Target, 5-formyltetrahydrofolate cyclo-ligase from Neisseriaceae: MIATDKRTLRRQLRQTRQKIPPAERQRAQAACNRQLKRFALRGKRIAVYWAMGSELRLDDWVRSAQKRGAKVYLPYIEPHSLRLWFTPYPQTNQRAERKRGKSSLHVPQFVGDKIRANWLHSMVIPIVGIDQHGTRLGQGGGYYDYTIAACSRRPHLIAAGFACQQVAQLPTESHDIQVDYFVNEKGVWRFNRPNQQK

Starting minibinder: MTKDEKLVREIKETKAYSYFFRLEYNAAVENGDKKEAEKIKKIFKKLAKKHDKLLFKLQKMMKDTGDNSDEAKEAVRMLKQQRENFDV

Predicted structure:
């Protein structure tokens, strides 16, 4: 049956991802992190995500990229804006910014020199699902979608995830992100989209 | 700042908090942290009520003032789409 809405699809795909056995998950994450090494170049500015829940973790790759001289960033949300900032990935012992009045909100954000997406060379983004055309199904917040749409010089978009997050076709909307690459434990897939960094 | 601008700003702020709490809810469920998941469910109930009030105020303000700006339309779309996130 074709999925009729994105909310149902997100729930199903997250459940599938959550059920990956721990040893298999560890091996898949290591393989995906190795595949990502090709995108970590000295001096390049790369945004990554902070893995939540069962999302594919990037810790090993980030450590390797920083050793090789890449400048790694994390998204930073200002509450009054849909357009993301990006701030440097934390150094050892750097404390996350604490949001006042929201005691249960633990998604980390780190202070630092803020840049916009047009200063990034590439962006590794989380997915819930991805289809054969490179269409991304995210968490539903729209922050990446809006940020890329507003960007005058688009970074290379790299989806990182597990093979089980692939679907044949997603319901598409005009605002959906199509990524340039999907990287998982089995390899790297490139989608036919023009490079817009100039 | 005008009433209209304050309303749109509050809608965007509510969207940001709702988004963060949805991420933390999904992580809590995936981690088996039932106490945290139940805590966030209570927050979702409060956010759902706030969302309904904001949508009503926004639609009334747009009707009363004739505001069809892209910013107002986007705020309506965001609120309608986000309403589904509170049904956990």
């Amino acid at each position: 049956m074709i999925a009729t809405d994105k909310r149902t699809l997100r729930r199903q795909l997250r459940q599938t991802r959550q059920k990956i056995p721990p040893a298999e998950r560890q091996r898949a994450q290591a393989a995906c992190n190795r595949q990502l090494k090709r995108f970590a170049l000295r001096g390049k500015r790369i945004a990554v995500y902070w893995a939540m829940g069962s999302e594919l973790r990037l810790d090993d790759w980030v450590r390797s990229a920083q050793k090789r001289g890449a400048k790694v960033y994390l998204p930073y949300i200002e509450p009054h804006s849909l357009r993301l900032w990006f701030t440097p990935y934390p150094q050892t012992n750097q404390r996350a910014e604490r949001k006042r009045g929201k005691s249960s909100l633990h998604v980390p954000q780190f202070v630092g020199d803020k840049i916009r997406a047009n200063w990034l060379h590439s962006m590794v983004i989380p997915i819930v699902g991805i289809d054969q055309h490179g269409t991304r199904l995210g968490q539903g917040g729209g922050y990446y979608d809006y940020t890329i749409a507003a960007c005058s010089r688009r970074p290379h978009l790299i989806a990182a995830g597990f093979a089980c997050q692939q679907v044949a076709q997603l319901p598409t909307e005009s605002h959906d992100i199509q990524v340039d690459y999907f990287v998982n434990e089995k390899g790297v897939w490139r989608f036919n989209r023009p490079n817009q960094q100039k | 700042m005008t009433k209209d601008e304050k309303l749109v700003r509050e809608i965007k702020e509510t969207k940001a908090y709702s988004y963060f709490f949805r991420l933390e809810y999904n992580a809590a469920v995936e981690n088996g942290d039932k106490k945290e998941a139940e805590k966030i469910k209570k927050i979702f109930k409060k956010l759902a009520k706030k969302h309904d009030k904001l949508l009503f105020k926004l639609q009334k303000m747009m009707k009363d003032t004739g505001d069809n700006s892209d910013e107002a339309k986007e705020a309506v779309r965001m609120l309608k789409q986000q309403r589904e996130n509170f049904d956990v």

All structures and outcomes here come from computed models of the complex, and none is measured.

## Variant 1: position 30

Q: How does E to K at position 30, in the binder's first helix, compare with the starting design?

A: It ranks worse. The replacement turns a negative side chain into a positive one, but neither design is placed reliably on the target, so no contact can explain the loss. The starting design remains the parent, the best design so far and the basis of the next variant.

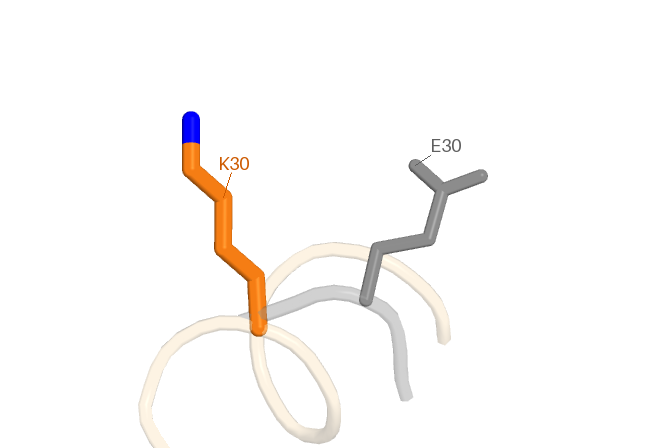
E to K at position 30, with the old binder overlaid on the new pose, the old side chain gray and the new one orange; target residues, otherwise blue, are too distant to appear. In every panel, a dashed line is a polar contact in that particular model; a bond that most other predictions lack is treated as absent in the text.

## Variant 2: position 26

Q: What follows from N to Y at position 26, also in the first helix?

A: The variant scores below the parent and is dropped. A small amide gives way to a bulky aromatic ring, and the binder's placement stays too uncertain to show why this is unfavorable.

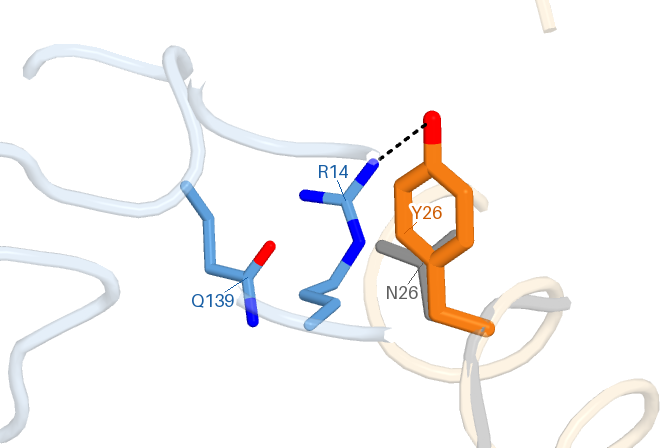
N to Y at position 26, with target residues R14 and Q139.

## Variant 3: position 78

Q: In the binder's third helix, what is the effect of M to F at position 78?

A: It is predicted to impair binding, so M78 stays. Both side chains are hydrophobic, though phenylalanine is wider and less flexible. Without a dependable model of either complex, the cause is unclear.

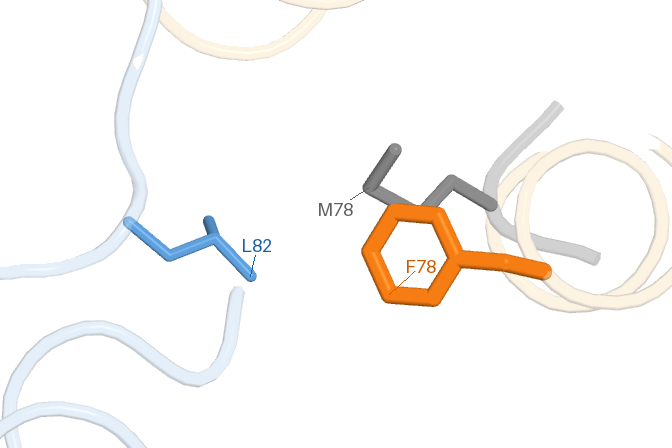
M to F at position 78, with target L82 and the old binder overlaid on the new pose.

## Variant 4: position 26

Q: How does N to Q at position 26 fare?

A: This is a predicted loss. Glutamine keeps the amide and adds a carbon to its reach, yet it falls short of asparagine, as tyrosine does. The binding mode is still unresolved and offers no explanation. The parent keeps N26.

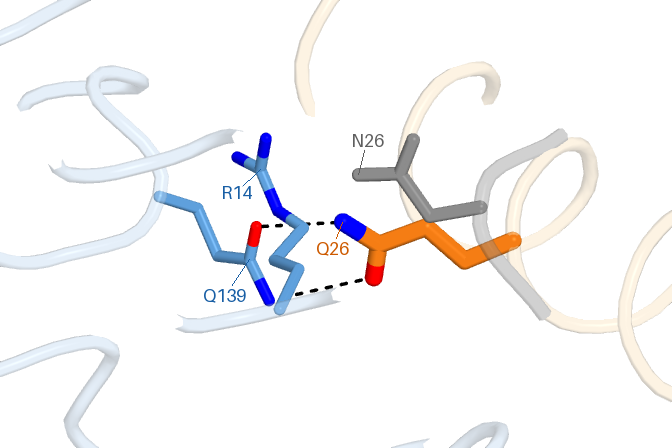
N to Q at position 26, with target residues R14 and Q139.

## Variant 5: position 36

Q: What does E to L at position 36, in the binder's second helix, do?

A: It is predicted to be deleterious and is not kept. A charged side chain becomes a hydrophobic one, but neither version of the binder docks convincingly, so the result cannot be traced to the interface.

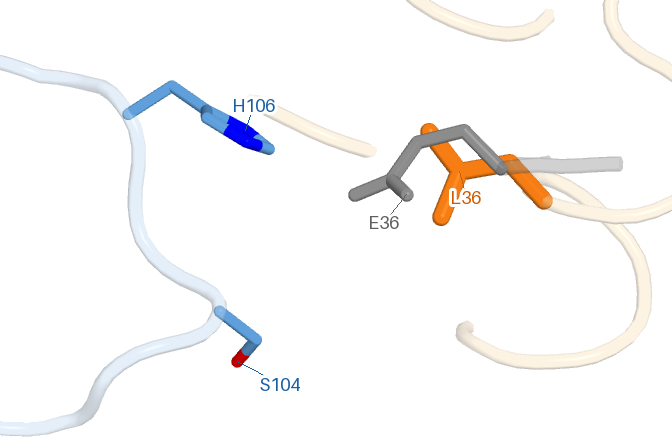
E to L at position 36, with target residues S104 and H106.

## Variant 6: position 15

Q: What does K to L at position 15, in the binder's first helix, do?

A: It ranks far better and becomes the parent. The binder now takes a well-defined position on the target, with its L15 just grazing target L82 and Y143.

Such light contact hardly explains so large a gain, and there is no trustworthy picture of the lysine for comparison. One plausible inference is that a long, charged side chain is costly to bury beside these largely nonpolar target residues, and that leucine lets the rest of the helix settle into place.

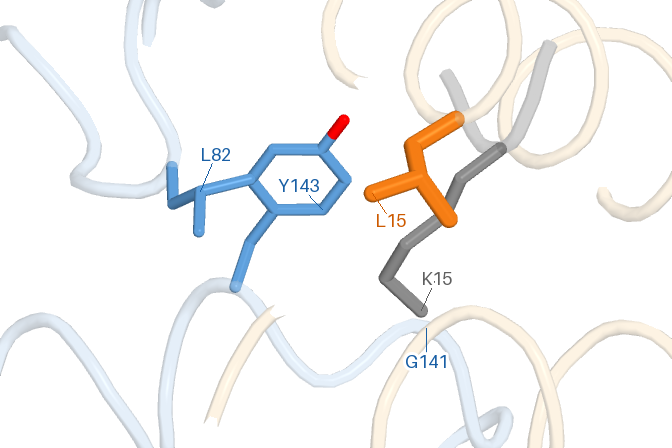
K to L at position 15, with target residues L82, G141 and Y143.

## Variant 7: positions 17 and 77

Q: What happens when Y to F at position 17, in the first helix, is combined with R to Y at position 77, in the third?

A: The pair is predicted to be neutral, and neither replacement is carried forward. Binder residue 17 only brushes target R100, with or without its hydroxyl. Binder R77 lies against target H175 and hydrogen bonds to it, while Y77 keeps the packing and bonds to target E173 instead.

Elsewhere, binder E24, E74 and N85 gain hydrogen bonds to target H106, H175 and R10, respectively. These bring no net benefit, perhaps because polar groups must give up bonds to water to form them.

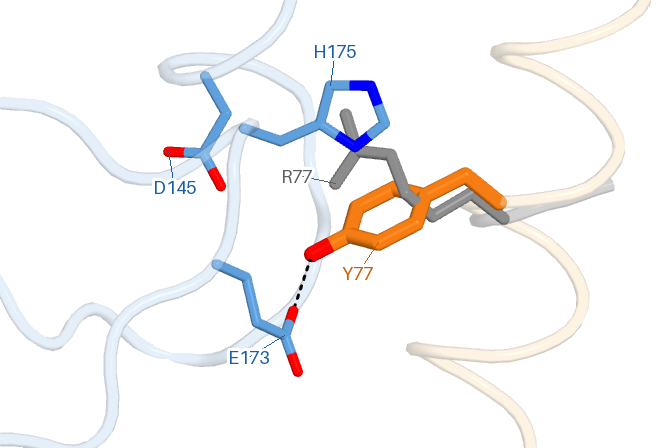
R to Y at position 77, with target residues D145, E173 and H175.

## Variant 8: position 77

Q: How does R to Y at position 77 perform alone?

A: It ranks about level with the parent, which stays unchanged. The tyrosine again rests against target H175 and moves the hydrogen bond to target E173. Binder E74 picks up a hydrogen bond to H175, and binder D87 makes one through its backbone to target R7.

The exchange of partners appears roughly even. Comparison with variant 7 also suggests that the hydroxyl of binder Y17 matters little.

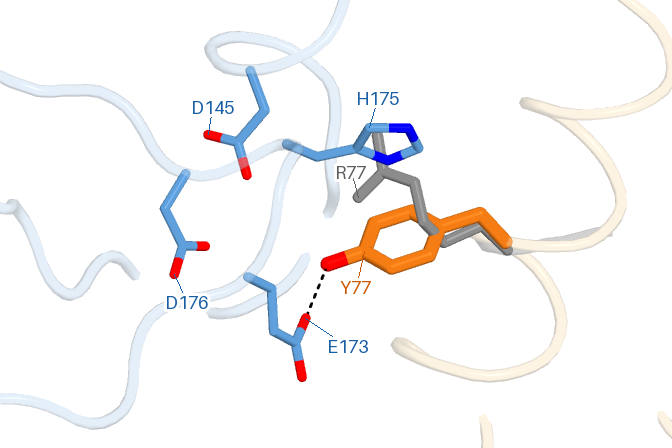
R to Y at position 77, with target residues D145, E173, H175 and D176.

## Variant 9: position 30

Q: E to D at position 30 shortens a first-helix side chain by one carbon. What is the result?

A: The variant scores above the parent and takes its place. Binder E30 forms a salt bridge with target R17, sits against target Q18 and S54, and hydrogen bonds to both the side chain and backbone of S54. D30 preserves all of this, adding contact with target G53 and a hydrogen bond from its own backbone to Q18. Nearby, binder A27 now meets target M52.

The shorter acid probably lets this part of the helix sit closer to the target loop while still pairing with R17. That arginine might also disfavor the lysine of variant 1, although that complex is too uncertain to confirm it.

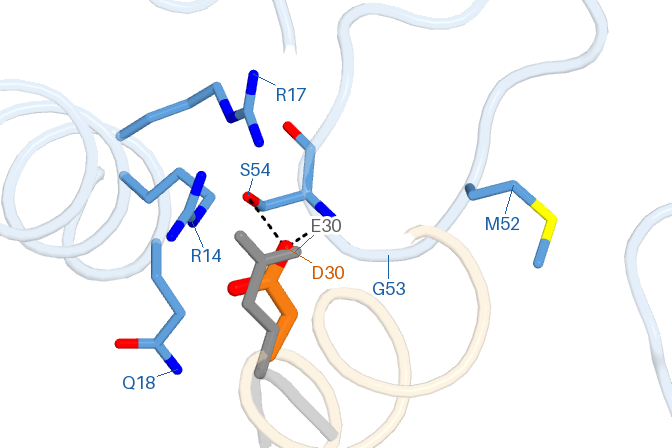
E to D at position 30, with target residues R14, R17, Q18, M52, G53 and S54.

## Variant 10: positions 70 and 74

Q: How do D to F at position 70 and E to F at position 74, a turn apart on the third helix, fare together?

A: They are predicted to improve binding, and both pass into the new parent. Binder D70 only skims target Y146, whereas F70 presses against target Y146, A149 and H175. Binder E74 contacts target L82 and Y146, and F74 contacts target D145, Y146 and H175.

Other contacts shift too. Binder E71 now lies against target Y146. Binder R77 gives up its packing with target H175, hydrogen bonds to the backbone of target S174 and comes near the like charge of target K6. Binder K12 and N85 lose their hydrogen bonds to the backbones of target H80 and Q139, respectively.

Aromatic rings likely cover the target's tyrosine, alanine and histidine better than acids do, and removing negative charge near target D145 may also help. Because the replacements come together, neither can be credited alone.

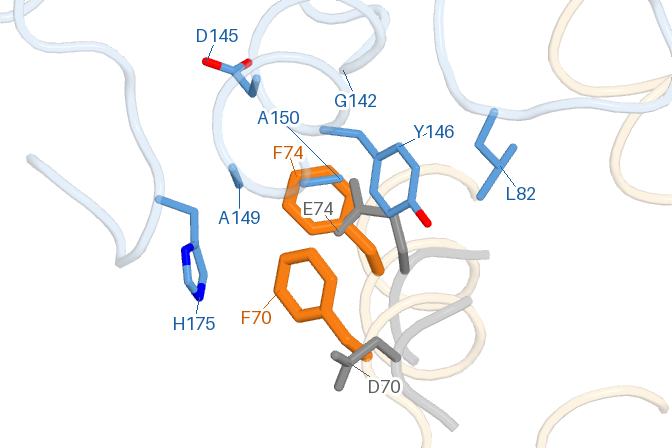
D to F at position 70 and E to F at position 74, with target residues including L82, D145, Y146, A149 and H175.

## Variant 11: position 13

Q: Where does E to I at position 13, in the first helix, rank?

A: It ranks about the same as the parent and is not adopted. Binder E13 leans on target H80 and shares a backbone-to-backbone hydrogen bond with target P79. I13 loses these interactions and rests against P79 instead. Nonpolar contact with the proline ring may make up for what is lost.

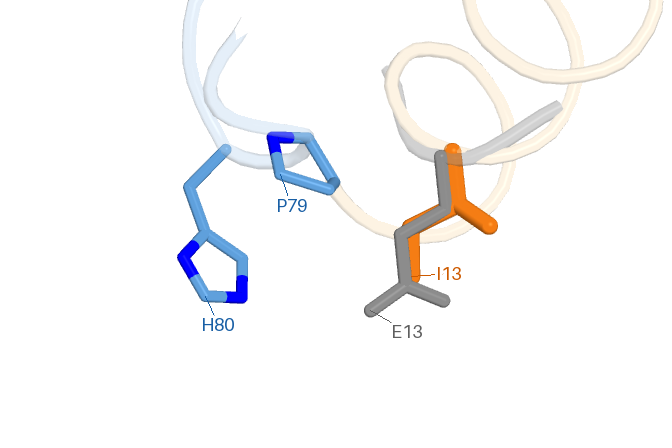
E to I at position 13, with target residues P79 and H80.

## Variant 12: positions 24 and 81

Q: What comes of pairing E to A at position 24, in the first helix, with Q to T at position 81, in the third?

A: There is no clear predicted gain or loss, so the parent stands. Binder E24 lies along target L105, H106 and V107 and hydrogen bonds to the backbones of H106 and V107, while A24 only just reaches L105. Binder T81 keeps the contact that Q81 makes with target G140 but loses the hydrogen bond to its backbone.

The contacts do not explain why this costs so little. These polar interactions may contribute less than their appearance suggests, or the two replacements may offset each other.

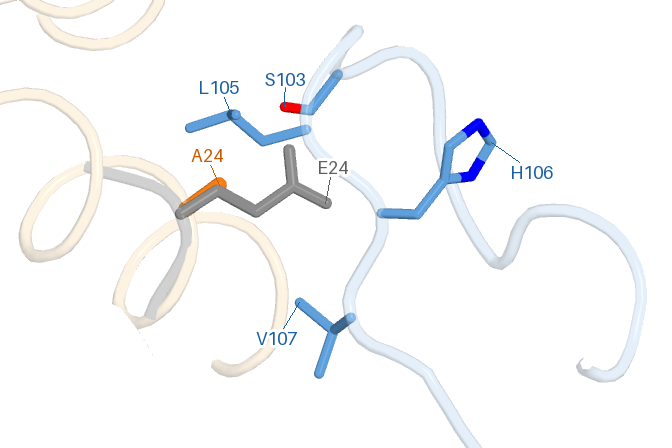
E to A at position 24, with target residues S103, L105, H106 and V107.

## Variant 13: position 77

Q: With D30, F70 and F74 now in the parent, how does R to Y at position 77 compare?

A: It is again predicted to be neutral, and R77 stays. In this parent, binder R77 forms salt bridges with target E173 and D176 and a hydrogen bond to the backbone of target S174, but it also sits near the positive target K6. Y77 simply hydrogen bonds to E173. Relief from repulsion may balance the lost attraction, so that the two residues again serve about equally.

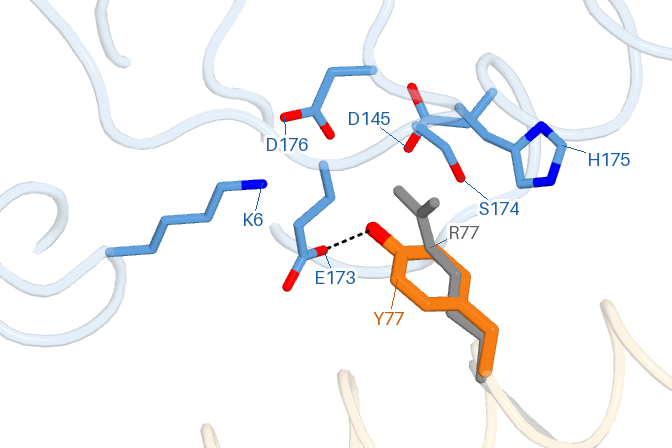
R to Y at position 77, with target residues K6, D145, E173, S174, H175 and D176.

## Variant 14: positions 13 and 21

Q: What is the combined effect of E to K at position 13 and F to K at position 21, both in the first helix?

A: The variant scores about even with the parent, and neither lysine is kept. Binder K13 retains the backbone hydrogen bond with target P79 but loses contact with target H80. Binder F21 rests on target L105, whereas K21 finds no lasting partner. Binder F20 also loses contact with target R100, while binder E24 gains a hydrogen bond to target H106.

Together with variant 11, this suggests that position 13 accepts quite different side chains. The ring of F21 also seems dispensable, at least in this combination.

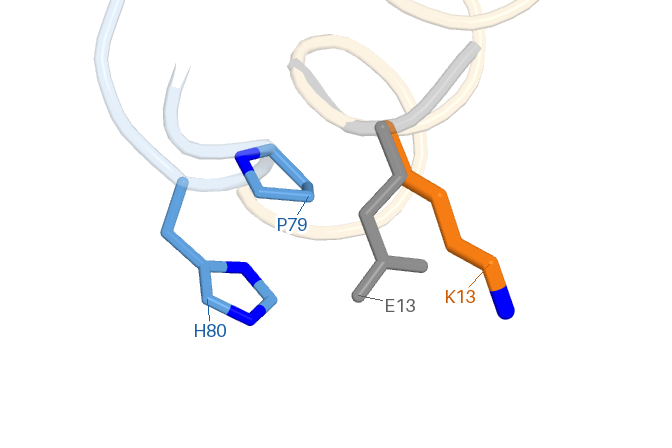
E to K at position 13, with target residues P79 and H80.

## Variant 15: position 20

Q: How does the first-helix replacement F to L at position 20 turn out?

A: Predicted binding is essentially unchanged, and the parent keeps F20. The phenylalanine nestles among target I77, R100, L105 and V107. Leucine loses R100 but still reaches the hydrophobic members of that group, and binder E84 gains a hydrogen bond from its backbone to target R7. This patch seems to accept an aliphatic side chain as readily as an aromatic one.

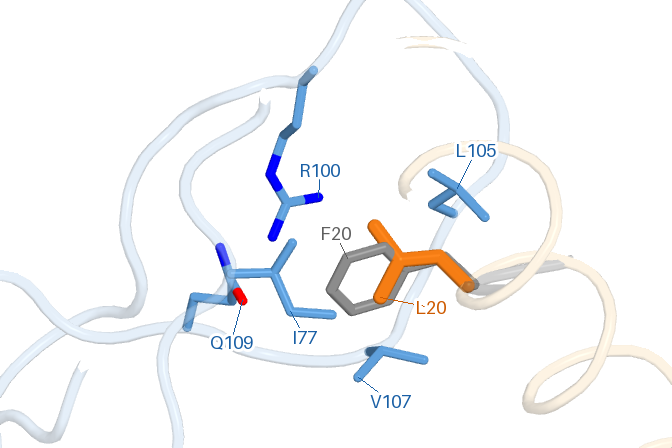
F to L at position 20, with target residues I77, R100, L105, V107 and Q109.

## The overall ranking

The best design is variant 10, which ranks far better than the start. It carries K to L at position 15, E to D at position 30, D to F at position 70 and E to F at position 74.

Its sequence: MTKDEKLVREIKETLAYSYFFRLEYNAAVDNGDKKEAEKIKKIFKKLAKKHDKLLFKLQKMMKDTGDNSFEAKFAVRMLKQQRENFDV

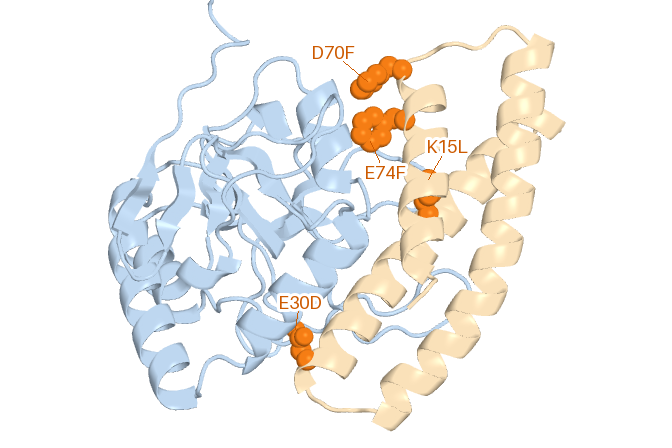
The whole final complex, with the target pale blue, the binder pale orange and the side chains that differ from the start as orange spheres.

## What this target wants from a binder

The predictions favor a binder that engages through its first and third helices. The strongest preference is for leucine over lysine at position 15, beside target L82 and Y143. At position 30 they favor a short acid that pairs with target R17 and hydrogen bonds to target S54. At positions 70 and 74, taken together, they favor aromatic rings over acids against target Y146 and H175.

In the modelled interface, binder Y19, F20, L23 and M78 supply further packing against a target surface that includes I77, L82, V107 and Y143, and leucine serves about as well at position 20. Position 77 takes arginine or tyrosine, either of which can engage target E173. Positions 13, 17, 21, 24 and 81 tolerate the replacements tried, mostly in pairs, without benefiting.

The predictions argue against lysine at position 30, tyrosine or glutamine at 26, phenylalanine at 78 and leucine at 36, although these results come only from binders with no settled placement. They also caution against adding hydrogen bonds for their own sake, since several variants gain new ones and rank no better.